Researcher: What part of the target does this binder cover?

Modeller: The target is an IPExxxVDY family protein from Bacteroidota, and the sequence may be one domain of it. The covered surface is mixed. Neighbouring strands offer nonpolar and aromatic side chains, along with backbone that can hydrogen-bond. Acidic residues sit around them, and loops near the two chain ends complete the site. The binder lays two helices across it.

Researcher: Here are the two chains we start from.
Target sequence: MKSIKKHIINLAVEKSVDLIGISSSVPDYKLCWQLNQDFNFEFKRISDLVLYNDKKNDTQTFSLYKYSIDDILVIFLGNKIEKGFFFDELKMIDYFIILYNNQNKTISVDELKENLKKTSGINGVFKIDAKSLKAKSKLNFEIPE
Starting binder: NREAIAEYFKQRLKQLLKAFAFVLKRIAKAGPGNASERDKRILRYLIKQFNAFVRRVREAMEAMAEEEQ

Predicted starting complex, target first:
């Protein structure tokens, strides 16, 4: 309860998040299923994220999966879509894993990265500095139920 | 910081309203019964995002009130 409220407030003031990029040709639903089996994750598909892109004058939809562990919100987000990317400067990335409310480092990002590298079908895993991204505010989206 | 939080929610609301306006315009242009399944699905997603936005605003207001008590 309180950590969820802190998570919302932290997003509102653009606090840092942990961002991992994944290169993989495996479809999102298959990769999430595999991660659940291999690492005992509980990713569940939720409503796609819709963003309005001012430059393209169009909406874009991105796949979302989520689960929570120890009040940490873990998001699996598609980067590539038919007409664009969630982050245009990261065109080599197919999916993101985003950790919200991990400021106490309860989840080791380095350990998670190494575990993901061992996953069949993942070609690359990258720790990304979210603060360096031009459109970093896009990470402050509403997460549906 | 209350001002930063308010500005954040203001900007998010503007983005949601732009997305709604765009999709509703496309649905209206298509005419009765002719809206694409894609646009109808996008509208359903936007409604869910708006509901989540309202919850975030309510929770932020409660958290700020609690800190003042």
């Amino acid at each position: 309860m309180k950590s969820i409220k802190k998570h919302i407030i932290n997003l509102a003031v653009e606090k840092s998040v942990d961002l991992i990029g994944i290169s993989s040709s495996v479809p999102d639903y298959k990769l999430c299923w595999q991660l659940n089996q291999d690492f005992n994750f509980e990713f569940k598909r939720i409503s796609d994220l819709v963003l309005y892109n001012d430059k393209k004058n169009d909406t874009q939809t991105f796949s979302l999966y989520k689960y929570s562990i120890d009040d940490i919100l873990v998001i699996f987000l598609g980067n590539k879509i038919e007409k664009g990317f969630f982050f245009d400067e990261l065109k080599m990335i197919d999916y993101f894993i985003i950790l919200y409310n991990n400021q106490n480092k309860t989840i080791s990002v380095d350990e998670l990265k190494e575990n993901l590298k061992k996953t069949s079908g993942i070609n690359g895993v990258f720790k990304i500095d979210a603060k360096s991204l031009k459109a970093k505010s896009k990470l402050n989206f509403e997460i549906p139920e | 910081n209350r001002e930063a939080i308010a500005e954040y929610f203001k900007q998010r609301l503007k983005q949601l309203l732009k997305a709604f306006a765009f999709v509703l315009k496309r649905i209206a242009k298509a005419g009765p019964g002719n809206a694409s399944e894609r646009d109808k699905r996008i509208l359903r997603y936007l409604i869910k995002q708006f509901n989540a936005f309202v919850r975030r605003v309510r929770e932020a207001m409660e958290a700020m009130a609690e800190e003042e008590q």

Modeller: Everything said here about binding, structures and outcomes alike, is computed; none of it has been measured. Each candidate changes the best design so far, and replaces it only if predicted to be better.

Researcher: First, Q49A. The binder's Q49, in helix 2, packs against the target's L49 and V50 and hydrogen-bonds to the backbone of V50. What does alanine do?

Modeller: It is predicted to be strongly deleterious, so Q49 stays. A49 has only a faint contact with the target's E142. Alanine is small and its side chain cannot hydrogen-bond, which probably explains much of the loss.

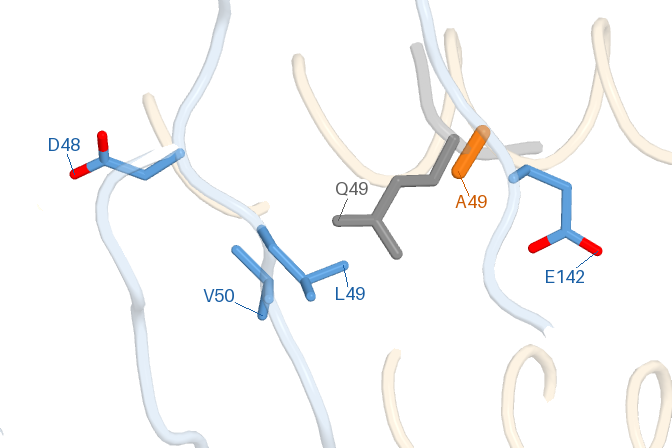
Close-up of Q49A, with the old side chain in gray, the new one in orange, and the target's D48, L49, V50 and E142 in blue. Here and below, any dashes link polar atoms that lie close in one sampled model; the description keeps to bonds found in a majority of the models.

Researcher: Next is Y8I, in helix 1. Y8 touches the target's A12 and N140 and hydrogen-bonds to the backbone of N140.

Modeller: This mutation is predicted to boost binding, and I8 is carried forward. I8 now sits against the target's V13, and the binder's R56 gains a hydrogen bond to N140. Pairing one nonpolar side chain with another may outweigh the hydrogen bond lost with Y8.

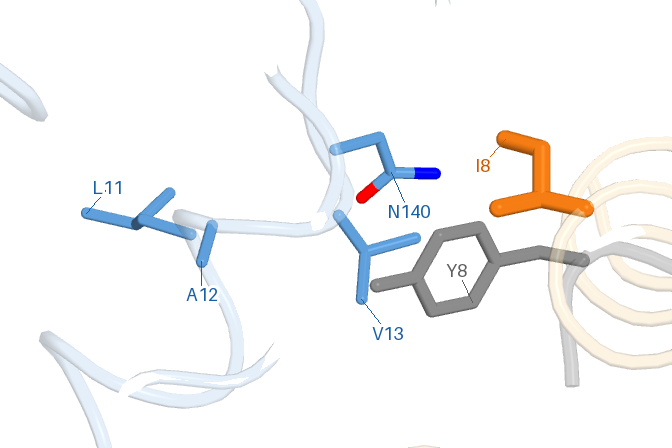
Close-up of Y8I beside the target's L11, A12, V13 and N140.

Researcher: What about A60R/A63S, near the end of helix 2? Neither alanine holds a steady contact with the target.

Modeller: The pair is predicted to be neutral, and the best design so far is unchanged. R60 and S63 find no lasting partner on the target either, which fits the flat result.

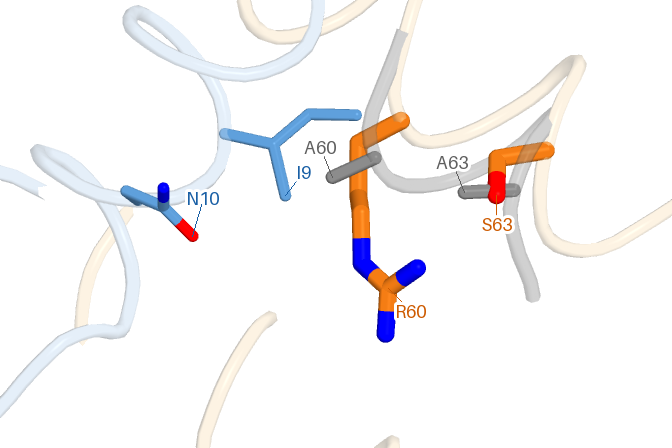
Close-up of A60R/A63S, with the target's I9 and N10.

Researcher: Back to position 49 with Q49I. Isoleucine is far larger than alanine, but it is nonpolar. Glutamine still holds L49 and the V50 backbone of the target.

Modeller: Q49I is strongly disfavored by the calculation and is dropped. I49 leans on the target's E142 and P144 instead of L49 and V50, and the binder's I42 loses V50 as well. Bulk does not replace the polar group that glutamine brings, a likely reason for the drop.

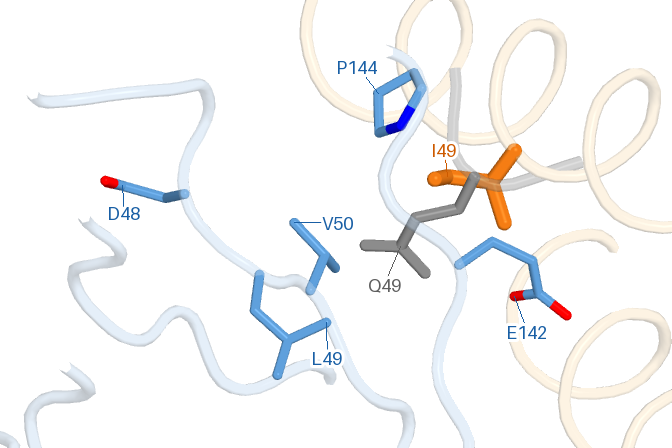
Close-up of Q49I, with the target's D48, L49, V50, E142 and P144.

Researcher: Now F22R, in helix 1. F22 lies against the target's Y52, N57, D58 and T59. Could an arginine use D58?

Modeller: It is expected to reduce affinity by a wide margin, so F22 remains. The model cannot place this candidate on the target with confidence, so no new contacts can be read. The likely cost is the aromatic, nonpolar surface that F22 gave to Y52.

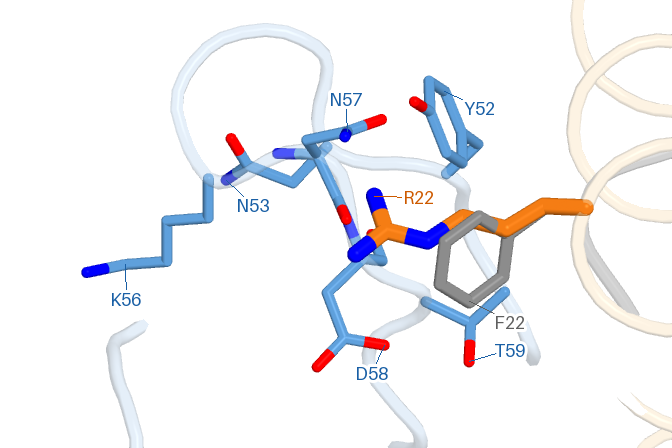
Close-up of F22R, laid onto the earlier design's pose, with the target's Y52, N53, K56, N57, D58 and T59.

Researcher: Then Y45W/L46M in helix 2. Y45 touches the target's S47, D48, V50 and T61, while L46 touches V50.

Modeller: Predicted affinity hardly moves, and neither mutation is kept. W45 and M46 meet the same target residues as their predecessors. Both swaps keep large, mostly nonpolar side chains, which may be why little changes.

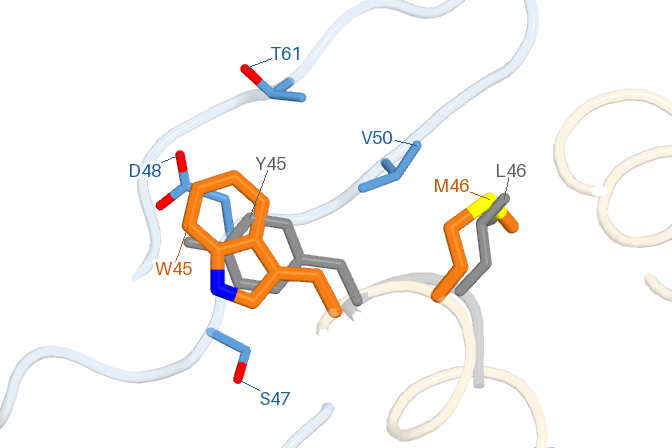
Close-up of Y45W/L46M over the target's S47, D48, V50 and T61.

Researcher: One more at position 49: Q49L. Leucine is close to glutamine in size but has no polar group. The contacts at stake are again the target's L49 and V50.

Modeller: Q49L is predicted to be strongly deleterious, and Q49 stays. The candidate has no reliably predicted placement, so its contacts are unknown. Alanine, isoleucine and leucine all lack glutamine's hydrogen-bonding side chain, and all three fall far behind.

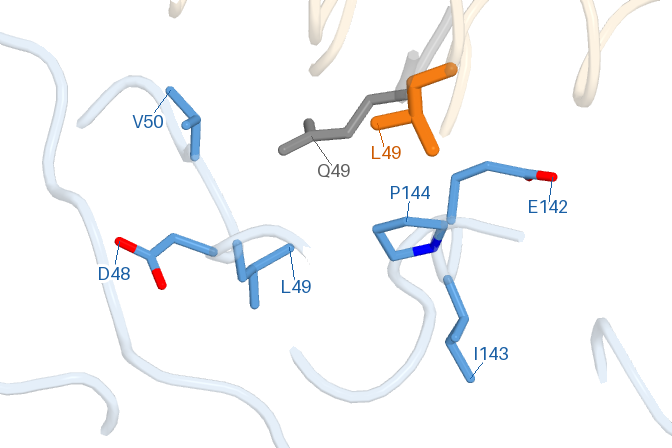
Close-up of Q49L, with the target's D48, L49, V50, E142, I143 and P144.

Researcher: I42W comes next. I42, in helix 2, packs on the target's V50. Does a big aromatic cover more?

Modeller: The mutation is predicted to diminish binding, and I42 is retained. W42 reaches the target's T61 rather than V50, and the binder's Y45 loses its own contact with T61. Tryptophan may simply be too large here.

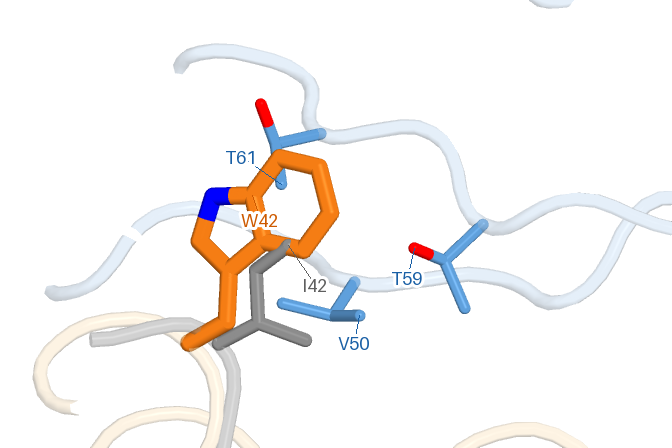
Close-up of I42W near the target's V50, T59 and T61.

Researcher: And the opposite extreme, I42G, again giving up isoleucine's hold on the target's V50?

Modeller: That is also expected to reduce affinity, and it is set aside. G42 scarcely meets V50. Glycine has no side chain to fill the space, and it also tends to loosen a helix; either could contribute.

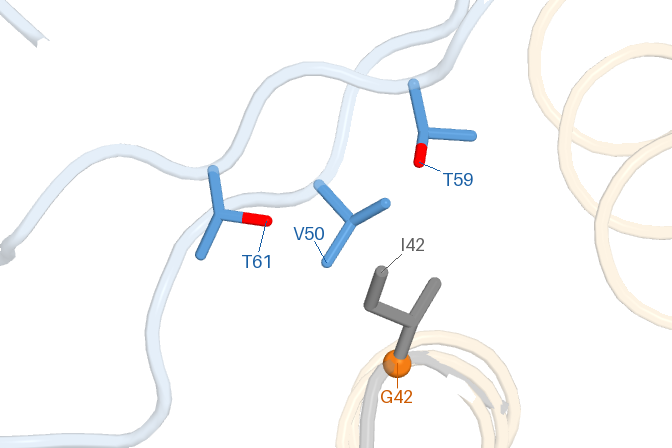
Close-up of I42G near the target's V50, T59 and T61.

Researcher: K18R keeps the positive charge. K18, in helix 1, lies on the target's Y52 and forms a salt bridge with D54.

Modeller: Even so, the calculation disfavors it, and K18 stays. R18 keeps both the Y52 contact and the salt bridge with D54, so the contacts don't explain the loss.

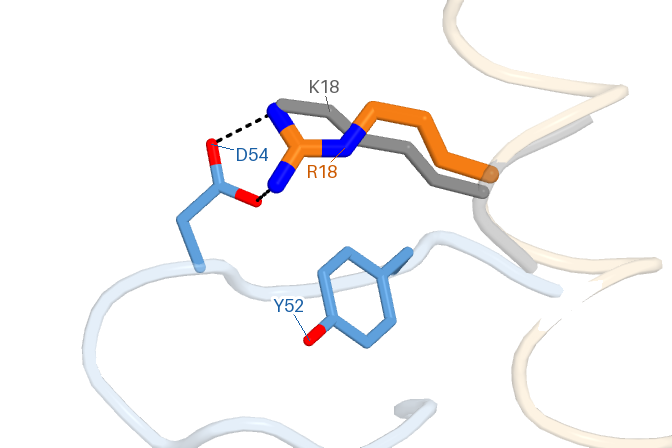
Close-up of K18R, with the target's Y52 and D54.

Researcher: Y45T shrinks a side chain that touches the target's S47, D48, V50 and T61. What happens?

Modeller: It is predicted to be beneficial, and T45 is carried forward. T45 touches only V50, yet the candidate comes out ahead. Elsewhere, the binder's I8 and R12 now pack on the target's N140. The contacts alone don't settle why a smaller residue helps.

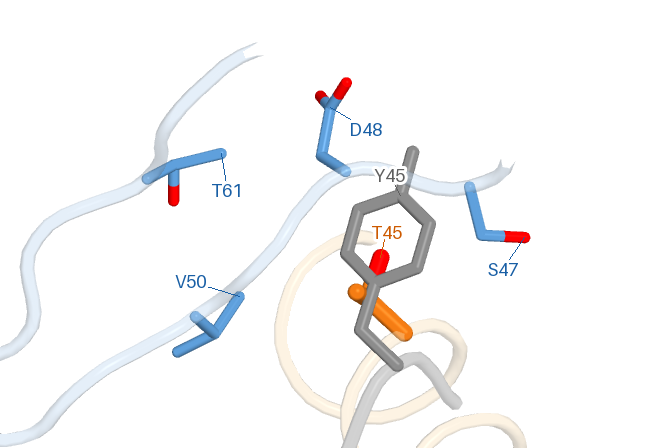
Close-up of Y45T, with the target's S47, D48, V50 and T61.

Researcher: Now R12L/A52K. R12, in helix 1, packs on the target's N140 and F141 and forms a salt bridge with E142. A52, in helix 2, also rests on E142.

Modeller: Together they are predicted to be strongly deleterious, and both are rejected. L12 keeps only N140, while K52 hydrogen-bonds to the backbone of the target's I143. Leucine cannot pair with the acidic E142, a plausible cost, though this candidate cannot separate the two mutations.

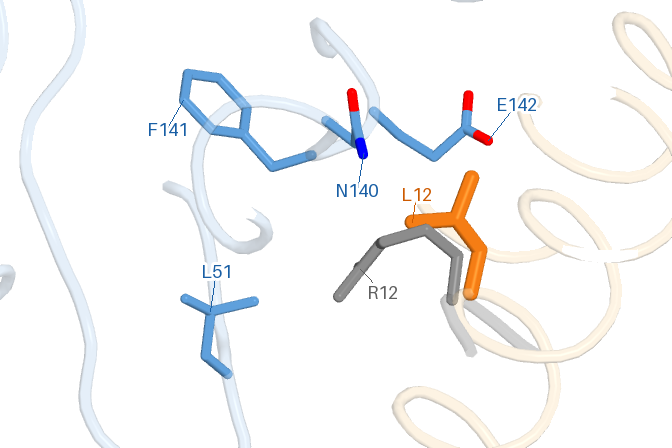
Close-up of R12L, with the target's L51, N140, F141 and E142.

Researcher: I8E/R56F changes both helices. I8 packs on the target's N140, and R56 hydrogen-bonds to that residue's backbone.

Modeller: The pair is predicted to diminish binding, so I8 and R56 remain. E8 touches the target's A12 and hydrogen-bonds to N140, while F56 lies on I8 and E142 of the target. The whole binder also shifts, so the loss can't be pinned on either mutation. Losing the positive charge of R56 near E142 may contribute.

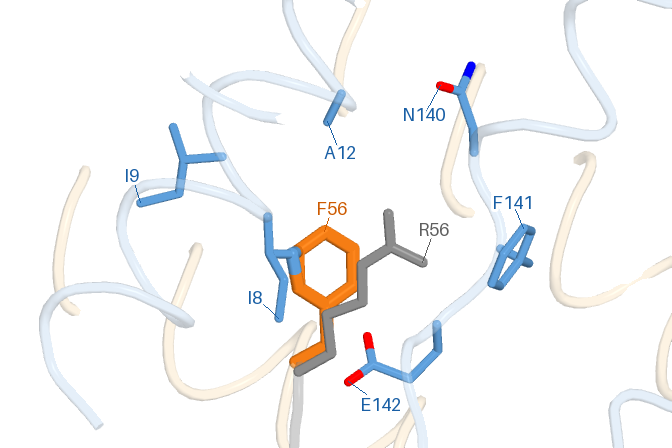
Close-up of R56F, from the I8E/R56F candidate, with the target's I8, I9, A12, N140, F141 and E142.

Researcher: R12Q tests position 12 alone. It removes the charge but keeps a polar side chain where R12 meets the target's N140, F141 and E142.

Modeller: It is expected to reduce affinity, and R12 stays. Q12 hydrogen-bonds to the backbone of N140 but has no salt bridge with E142. The binder's R56 picks up a salt bridge with E142, evidently without making up the difference. The missing charge at position 12 is the likely reason.

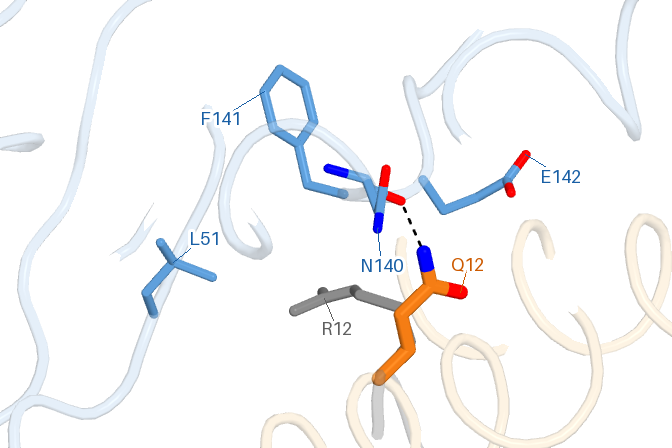
Close-up of R12Q, with the target's L51, N140, F141 and E142.

Researcher: I5W lies near the start of helix 1, where I5 has no steady contact with the target. Does a larger side chain find one?

Modeller: The mutation is predicted to be neutral and is not adopted. W5 does reach the target's I9, but the binder's Q49 loses its contacts with E142. One may offset the other.

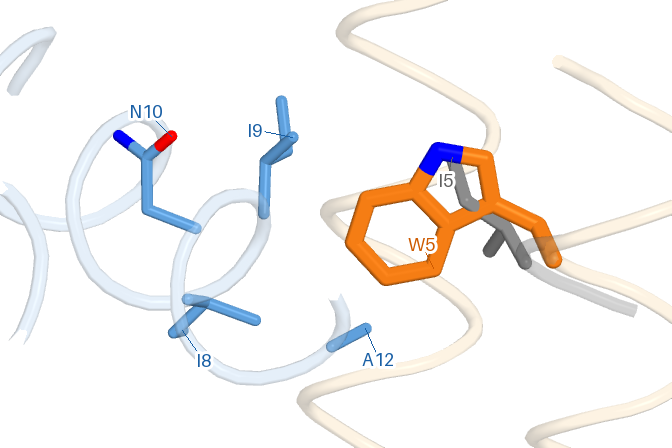
Close-up of I5W, with the target's I8, I9, N10 and A12.

Researcher: A19G is in the middle of helix 1, where A19 only grazes the target's Y52 and T59.

Modeller: No real change is predicted, and A19 stays. G19 grazes the same two residues. Some contacts shift elsewhere, but so small a change at a lightly used position plausibly matters little.

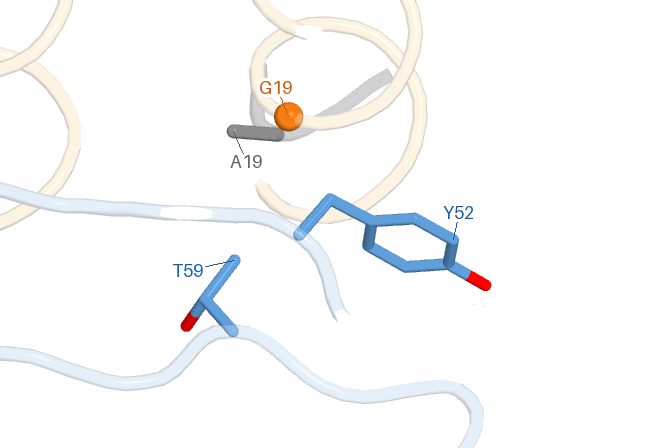
Close-up of A19G, with the target's Y52 and T59.

Researcher: Q15N/T45L is next. Q15, in helix 1, packs on the target's L51 and Y52 and hydrogen-bonds to the backbone of Y52. T45 packs on V50.

Modeller: The calculation favors the pair, and both mutations are carried forward. N15 keeps the hydrogen bond to the Y52 backbone. L45 covers the target's S47, D48 and V50, and the binder's R41 gains a salt bridge with D48. Leucine's larger nonpolar surface may help, but the two mutations were never tested apart.

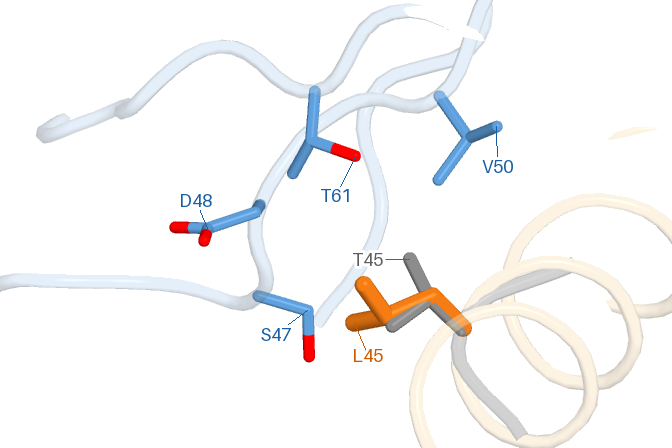
Close-up of T45L, from the Q15N/T45L candidate, with the target's S47, D48, V50 and T61.

Researcher: And R55K, in helix 2? R55 forms a salt bridge with the target's E145.

Modeller: It is predicted to be neutral, so R55 stays. K55 makes the same salt bridge, and retaining the positive charge probably accounts for the small effect.

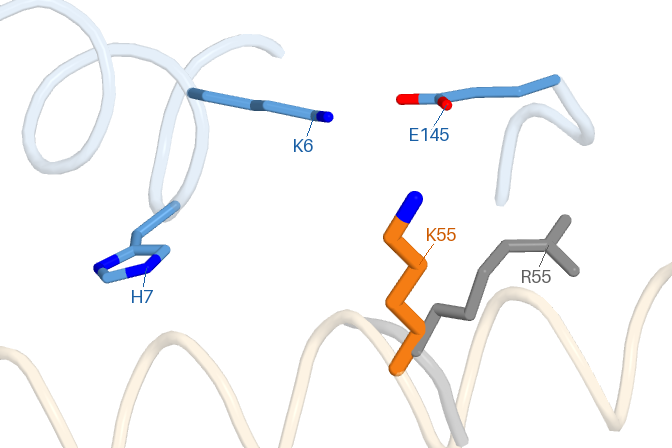
Close-up of R55K, with the target's K6, H7 and E145.

Researcher: Which design finishes on top?

Modeller: The one from the Q15N/T45L candidate. Relative to the start it carries Y8I, Q15N and Y45L, and it is predicted to bind far better, with a confidently modelled interface.
Final binder: NREAIAEIFKQRLKNLLKAFAFVLKRIAKAGPGNASERDKRILRLLIKQFNAFVRRVREAMEAMAEEEQ

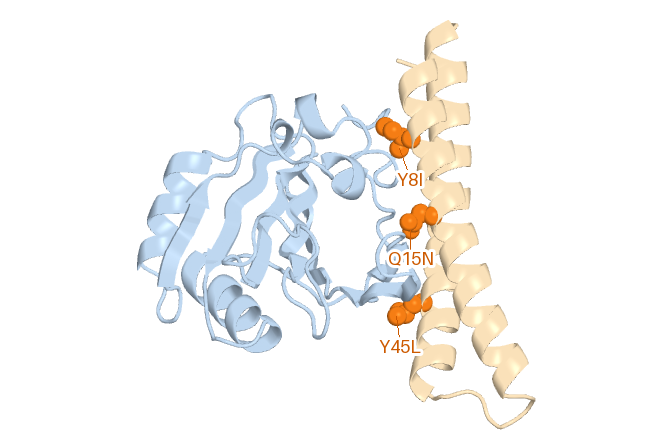
The whole final complex, with the target in pale blue, the binder in pale orange, and the side chains that differ from the start as orange spheres.

Researcher: So what does this target want from a binder?

Modeller: The predictions favor a few clear habits.

At the strands, keep glutamine at binder position 49, where it packs on the target's L49 and V50 and hydrogen-bonds to the V50 backbone. Every nonpolar replacement tried is strongly disfavored. Position 42 wants a mid-sized nonpolar residue over V50, since both glycine and tryptophan lose ground. Position 45 is more tolerant: threonine improves on tyrosine, and leucine does well alongside Q15N, though its own share is unknown.

In helix 1, keep the aromatic F22 against the target's Y52 and avoid a charge there. Keep K18 too, even though its contacts don't show why arginine is worse. Isoleucine suits position 8 better than tyrosine; glutamate was tried only together with R56F, so its own effect is unclear.

Near the target's C-terminal end, place positive charge opposite its acids. R12 pairs with E142, and losing its charge is costly in R12Q. R56 also pairs with E142 in the final design, but its own importance hasn't been isolated. At position 55, lysine serves about as well as arginine opposite E145.

Finally, expect little from positions with scant contact: the changes tried at 5, 19, and 60 with 63 are all predicted to be neutral.